Engineer: The target is a bacterial type II toxin-antitoxin system RelE/ParE family toxin: MTHTVRFTPEALNQLDELEAHIAGVGSPTVAARYVDSIVDYCENLWTFPHRGTRRDDLRPGLRTLGYRRRVTILFEVSDDTVNIIGVFYGGQDYEAALRDDDE

The starting nanobody, numbered sequentially along its chain, is: QWQLVESGGGLVQAGGSLRLSCTASGRTARRNTMGWYRQTAGNEREWVAYITSGGDTDYADSVKGRFTISRDNAKNTVYLQMNSLKPEDTAVYYCAAALVIGRTLHVAQVYFSWGQGTPVTVSS

The two are predicted to dock like this:
Amino acid sequence: MTHTVRFTPEALNQLDELEAHIAGVGSPTVAARYVDSIVDYCENLWTFPHRGTRRDDLRPGLRTLGYRRRVTILFEVSDDTVNIIGVFYGGQDYEAALRDDDE
Amino acid sequence: QWQLVESGGGLVQAGGSLRLSCTASGRTARRNTMGWYRQTAGNEREWVAYITSGGDTDYADSVKGRFTISRDNAKNTVYLQMNSLKPEDTAVYYCAAALVIGRTLHVAQVYFSWGQGTPVTVSS
């Protein structure tokens, strides 16, 4: 059984913002490598798509997973697809962002 | 904002060539699968080609041997070189992007971002 891993447009915008942020305080090369590592980690979710913490209290089907202490990955699994719906860095309040989207 | 901008369309005689370009505004475009689709009035978009972040390509049977997709990650740009053009190639050409790993890269529903389209007319 093979899952597809797909990033939403919002998750891609968040990756762009994170890369721009790291590039602004460091080097573009370091920023690209860091973001590439996040993407690689997300792509490996298709092997074990049900890992992470269930957060149905925030959104039905939502799971969260930490990466390198600073990144929280929000995703959901349906049938044969893992949807990466958010990538939050540091102290960003992803719970507030999810509640705003419910409106 | 994550955006795609196509260019390079125009009018060309049958047998001629055009090169389409699609430039992505997002830094992570280097990780995307990029595709080209085309559409005539009243019809669904038809898949033309894709190229993965790793450089793997595939083409619709109707364009194999005539079209070549390529990418330049330094410029966040994908190209479609269209040779031996036929009147049947007349369409609006759309660039599409996905950050996706899976089996169905020619299926339009996996692409999350689309350009505005660049019209191509091939006169007989």

Analyst: All structures and binding effects here are computed predictions, not experimental measurements.

Engineer: The first trial is R30H. In the binder's CDR1, R30 forms salt bridges with target E19 and D36, rests against A32 and hydrogen-bonds to its backbone. How does histidine fare?

Analyst: It is predicted to bind more weakly, and no reliable pose emerges. Histidine is shorter and mostly uncharged, so it probably cannot span those acidic residues. The start remains the parent, the design that mutations are made on.

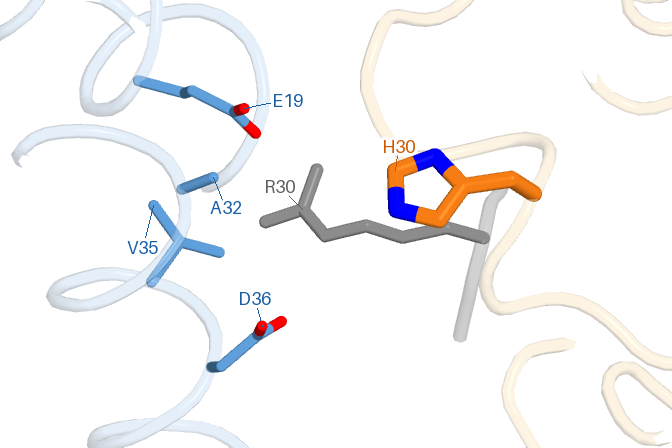
R30H near target E19, A32 and D36, with the old side chain gray, the new one orange and target residues blue. Each close-up shows one of several predicted models, with close polar atoms joined by dashes; the text goes by what most predictions agree on, which may be fewer bonds.

Engineer: What about L99D in CDR3? The leucine pairs its backbone with that of target F7 and lies against F7, L12 and V39.

Analyst: Predicted binding is reduced. The variant's placement is uncertain, but burying a carboxylate among those hydrophobic side chains would likely be costly.

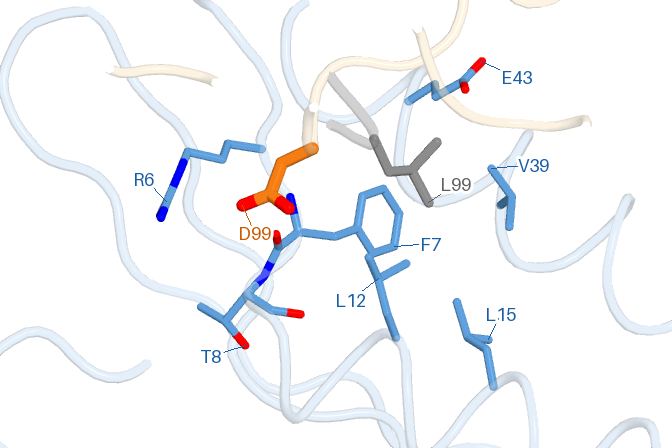
L99D laid onto the parent's pose, near target F7, L12 and V39.

Engineer: Next come R30H, R31I and I101V together. R30 bridges target E19 and D36. Binder R31 forms salt bridges with target D36, D40 and E43, while binder I101 makes a backbone hydrogen bond with target V5 and touches E43.

Analyst: This is a far poorer predicted binder, without a dependable pose. Removing both arginines plausibly leaves the acidic surface unpartnered, though the trial cannot divide the loss among its mutations.

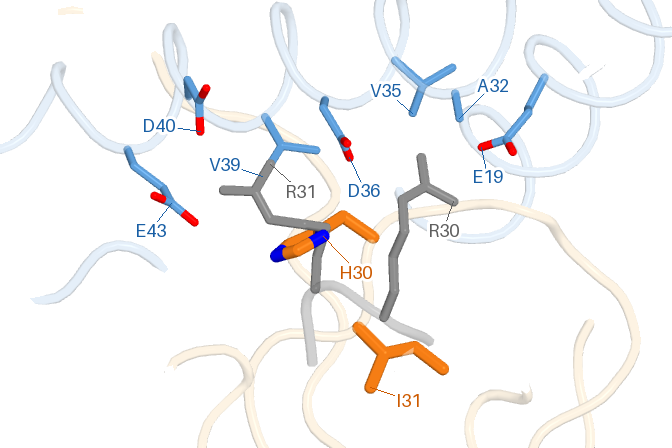
R31I and R30H laid onto the parent's pose, near target E19, D36, D40 and E43.

Engineer: And R27F? This CDR1 arginine lies over target E19 and A20 and has a backbone hydrogen bond to D16.

Analyst: Predicted affinity is lower, and the new contacts cannot be assigned. A flexible, positive side chain may suit these acidic surroundings better than an aromatic ring.

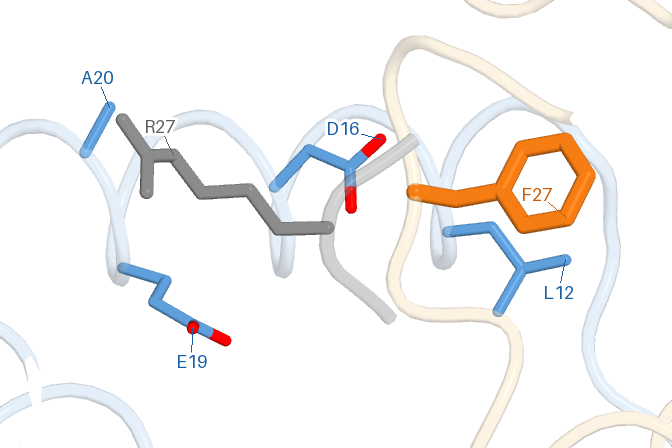
R27F laid onto the parent's pose, near target D16, E19 and A20.

Engineer: The next trial combines I101V, T104N and Q109E in CDR3. I101 contacts target V5 and E43, while binder T104 and Q109 have no lasting contact with the target.

Analyst: The variant is predicted to bind much more tightly and becomes the parent. V101 keeps the isoleucine's contacts, N104 still has no steady partner, and E109 only grazes target R6. Elsewhere, binder R103 and V110 gain backbone hydrogen bonds to target T4 and R6, respectively. The loop may sit better along the target's strand, but no single mutation can take the credit.

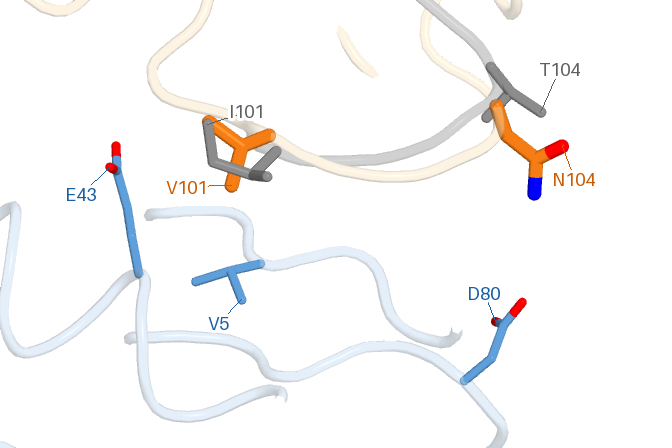
I101V and T104N, with target V5, E43 and D80.

Engineer: On that parent, what do R27L, G102M and F112M do? R27 rests on target E19 and A20, G102 brushes target H3 and T4, and F112 sits against target P9 and L12.

Analyst: Predicted binding is greatly reduced, and the binder cannot be placed with confidence. Losing the ring at 112 or crowding the loop at 102 could matter, as could the change at 27.

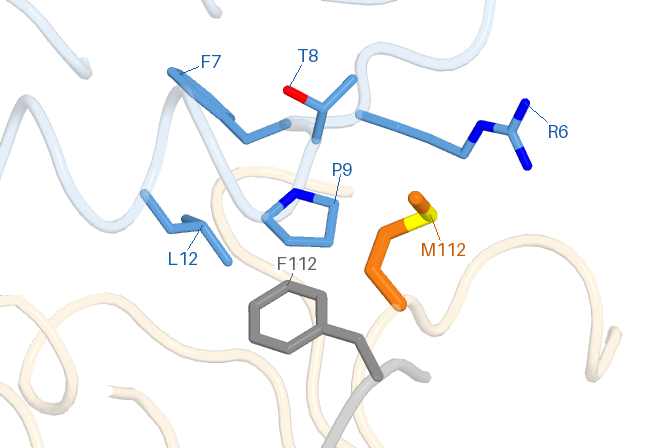
F112M near target P9 and L12.

Engineer: Consider R31A, L99M and V101N. R31 engages target D36, D40 and E43, L99 lies on target F7 and V39, and V101 meets target V5 and E43.

Analyst: That combination is far inferior by the score. There is no trustworthy structure to explain why, though alanine cannot form arginine's salt bridges. The other mutations may add to the loss.

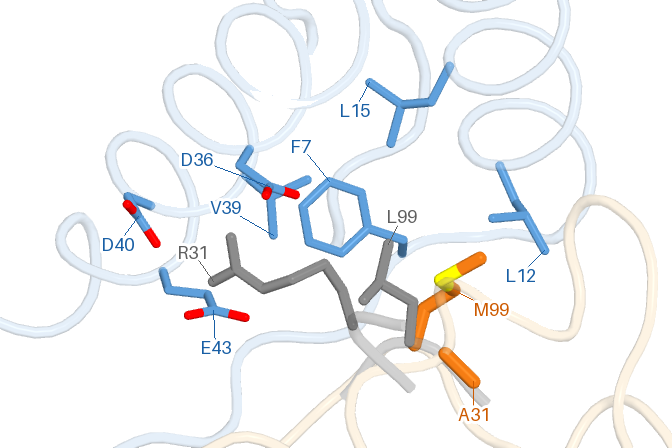
L99M and R31A laid onto the parent's pose, near target F7, D36, V39, D40 and E43.

Engineer: How about R30S, L99D and F112L? These change the arginine bridging target E19 and D36, the leucine on target F7 and V39, and the ring on target P9 and L12.

Analyst: Predicted affinity is much lower, with the pose unresolved. L99D is already unfavorable alone in the starting design, and shortening the other side chains probably removes further support.

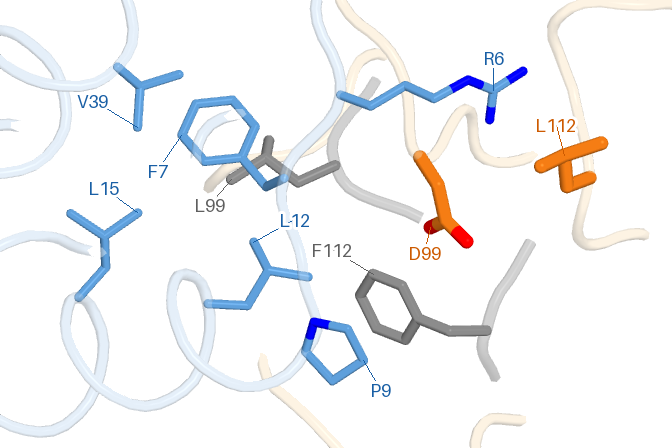
L99D and F112L near target F7, P9, L12 and V39.

Engineer: Next is T28E alone. This CDR1 threonine nestles against target L15 and D16 and hydrogen-bonds to D16.

Analyst: It is predicted to bind far more weakly. The geometry is uncertain, but a longer, negative side chain would likely be repelled by target D16 and nearby E19.

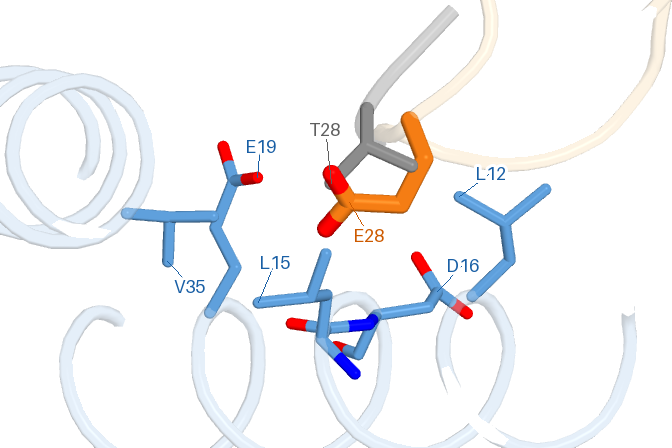
T28E near target L15, D16 and E19.

Engineer: What happens with R27K, V110D and F112M? R27 touches target E19 and A20, V110 has its backbone hydrogen bond to target R6, and F112 covers target P9 and L12.

Analyst: The result is a much poorer predicted binder with no settled pose. Aspartate may disturb the loop at 110, and methionine may replace the ring poorly. Whether lysine alone would serve at 27 remains open.

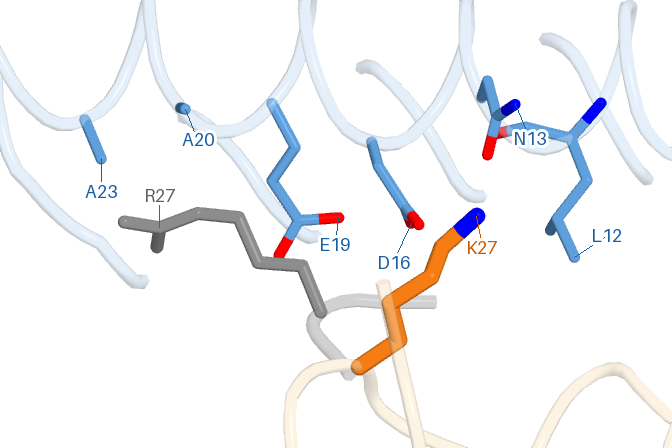
R27K laid onto the parent's pose, near target D16, E19 and A20.

Engineer: And V110L by itself? The valine's contact is that backbone hydrogen bond to target R6.

Analyst: Predicted binding is improved, and L110 is carried forward in the new parent. The leucine keeps the hydrogen bond and also leans on target T4, while binder T28 picks up contact with target L12. The longer side chain probably adds packing along the strand that valine cannot reach.

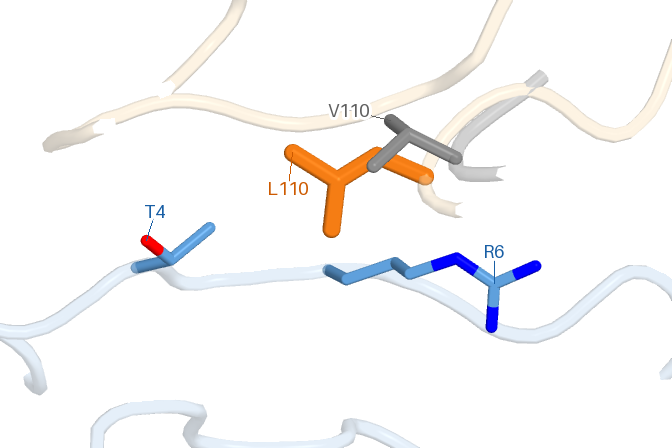
V110L beside target T4 and R6.

Engineer: Now take V101T. The valine pairs its backbone with that of target V5 and rests against E43.

Analyst: Predicted binding is essentially unchanged, so the parent keeps valine. Threonine makes the same contacts. Its similar branched shape seems sufficient, and the backbone hydrogen bond needs no particular side-chain group.

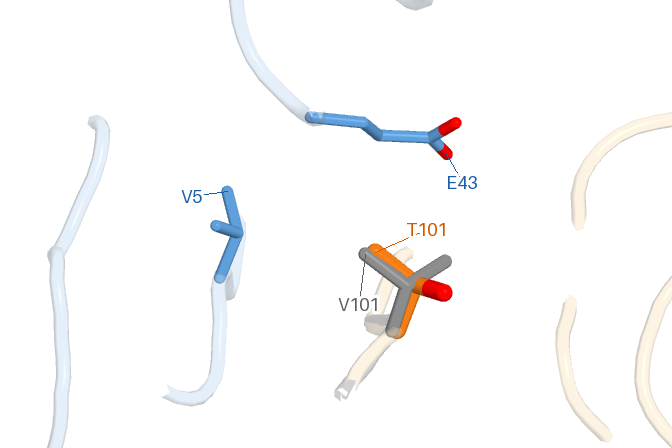
V101T beside target V5 and E43.

Engineer: What about R31Q? Besides its salt bridges with target D36, D40 and E43, the arginine hydrogen-bonds to the D36 backbone and touches V39.

Analyst: This variant is inferior by the score. Glutamine hydrogen-bonds to target D36 and lies against D36 and V39, but the salt bridges are gone. That suggests this acidic patch rewards positive charge beyond polarity alone.

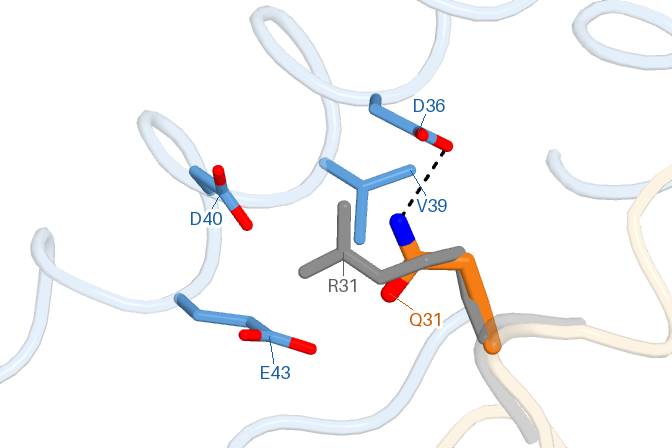
R31Q near target D36, V39, D40 and E43.

Engineer: The next trial is L99F. In this parent, the leucine pairs with the backbone of target F7 and contacts F7 and V39.

Analyst: Predicted affinity is much lower. Phenylalanine keeps those contacts and adds target L12, and binder V101 gains packing with target V5, while binder R31 loses its hydrogen bond to the target D36 backbone. The contacts do not readily explain so large a drop. Perhaps the bulkier ring strains the fit nearby.

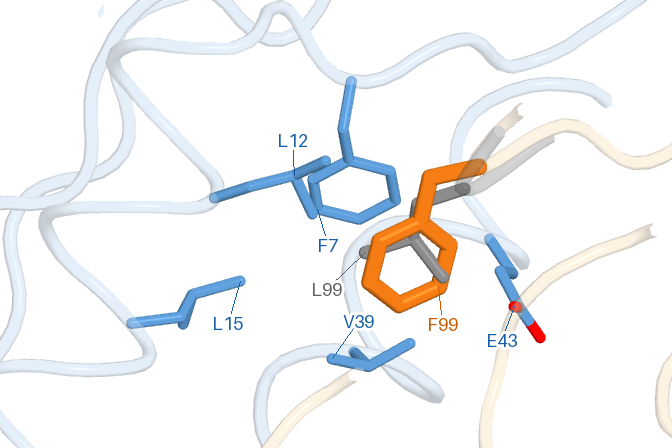
L99F among target F7, L12, L15 and V39.

Engineer: How do L99K, R103Y and F112Y fare together? L99 sits on target F7 and V39, R103 touches target T2 and has a backbone hydrogen bond to T4, and F112 meets target P9 and L12.

Analyst: The variant is predicted to bind much more weakly. Both tyrosines preserve the old contacts. K99 holds on to target F7, trades V39 for L12 and forms a salt bridge with E43. Binder R31 gains a salt bridge with target E19, but binder R27 leaves E19 and A20, and binder W2 leaves target L12. A charge in the hydrophobic patch may cost more than the new salt bridges return, although lysine's effect is not isolated.

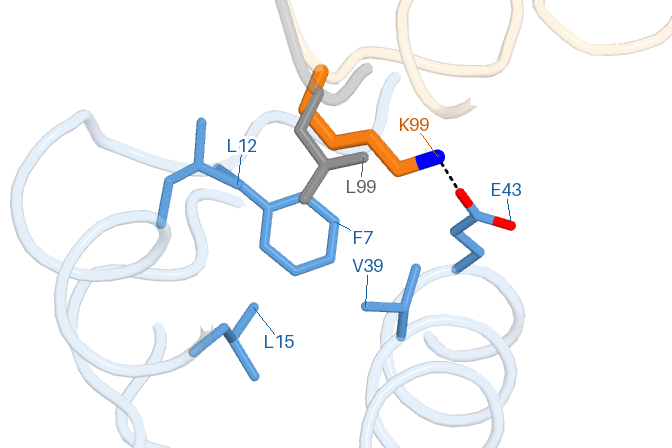
L99K near target F7, L12, V39 and E43.

Engineer: Next are R30S, L99D and V101T. R30 reaches target E19, A32 and D36, L99 contacts target F7 and V39, and V101 contacts target V5 and E43.

Analyst: Predicted binding is sharply reduced, and no convincing pose appears. Since V101T alone is about neutral, the likely causes are the lost arginine, the aspartate facing a hydrophobic surface, or both.

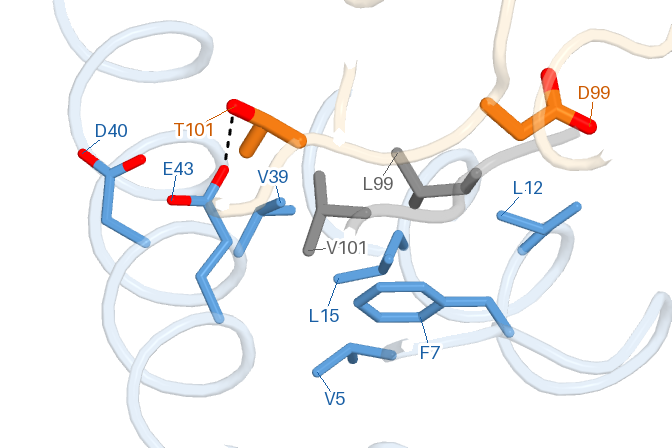
L99D and V101T near target V5, F7, V39 and E43.

Engineer: What does T28F do? In the current parent, the threonine rests on target L12.

Analyst: It gives a poorer predicted binder. The ring reaches target L12, L15 and V35, but its neighbors rearrange. Binder R30 loses its salt bridge with target E19 and its hydrogen bond to the A32 backbone, while binder R27 takes up a salt bridge with E19 and leaves target A20. The added packing seems to come at the expense of R30's fit.

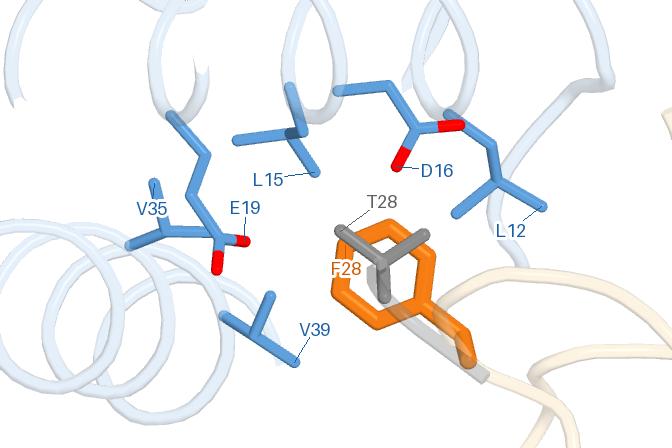
T28F near target L12, L15, E19 and V35.

Engineer: And T28V with R30K and R103L? T28 touches target L12, R30 engages target E19, A32 and D36, and R103 contacts target T2 and T4.

Analyst: This variant is far inferior by the score. V28 only skims the target, and K30 has no stable contact. L103 keeps the hydrogen bond to target T4 and now lies against H3, pairing with its backbone. Binder R31 also loses its hydrogen bond to the target D36 backbone. Lysine's failure to replace arginine's contacts is a plausible cause, but the mutations cannot be separated here.

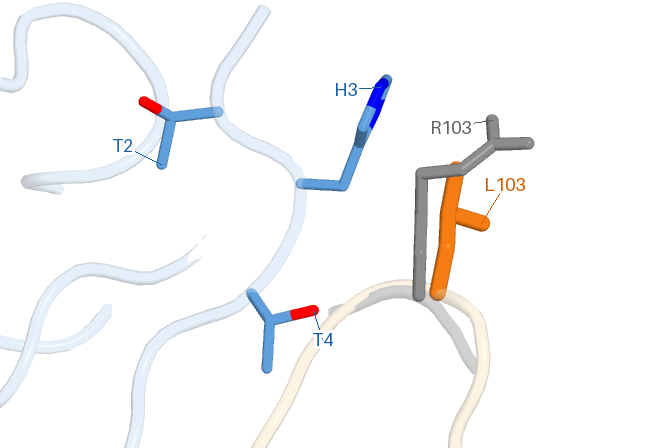
R103L beside target T2, H3 and T4.

Engineer: Which design ranks highest overall?

Analyst: It is the one carrying I101V, T104N, Q109E and V110L. Its predicted affinity is much higher than the start's, and its interface is modelled with moderate confidence: QWQLVESGGGLVQAGGSLRLSCTASGRTARRNTMGWYRQTAGNEREWVAYITSGGDTDYADSVKGRFTISRDNAKNTVYLQMNSLKPEDTAVYYCAAALVVGRNLHVAELYFSWGQGTPVTVSS

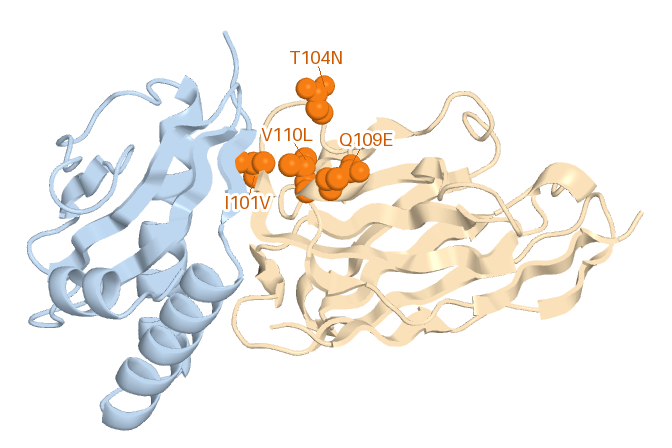
The whole final complex, with the target pale blue, the binder pale orange and side chains that differ from the start as orange spheres.

Engineer: So what does this target want from a binder?

Analyst: In CDR1, the predictions favor arginines facing the acidic helices: R30 for target E19 and D36, R31 for target D36, D40 and E43, and R27 over target E19 and A20. At binder position 28, the small threonine is preferred to an acidic or aromatic residue.

In CDR3, they favor backbone hydrogen bonds along the target strand from T4 to F7, supported by well-fitted side chains. That means leucine at 99 against target F7 and V39, leucine at 110 against target T4, and valine or threonine at 101. Binder F112 covers target P9 and L12, though its individual value, like that of N104 and E109, is not established.

The predictions argue against removing the CDR1 arginines and against putting charge or an aromatic ring at 28 or 99. Extra contacts there can accompany weaker predicted binding, so each gain has to be weighed against what the neighboring residues lose.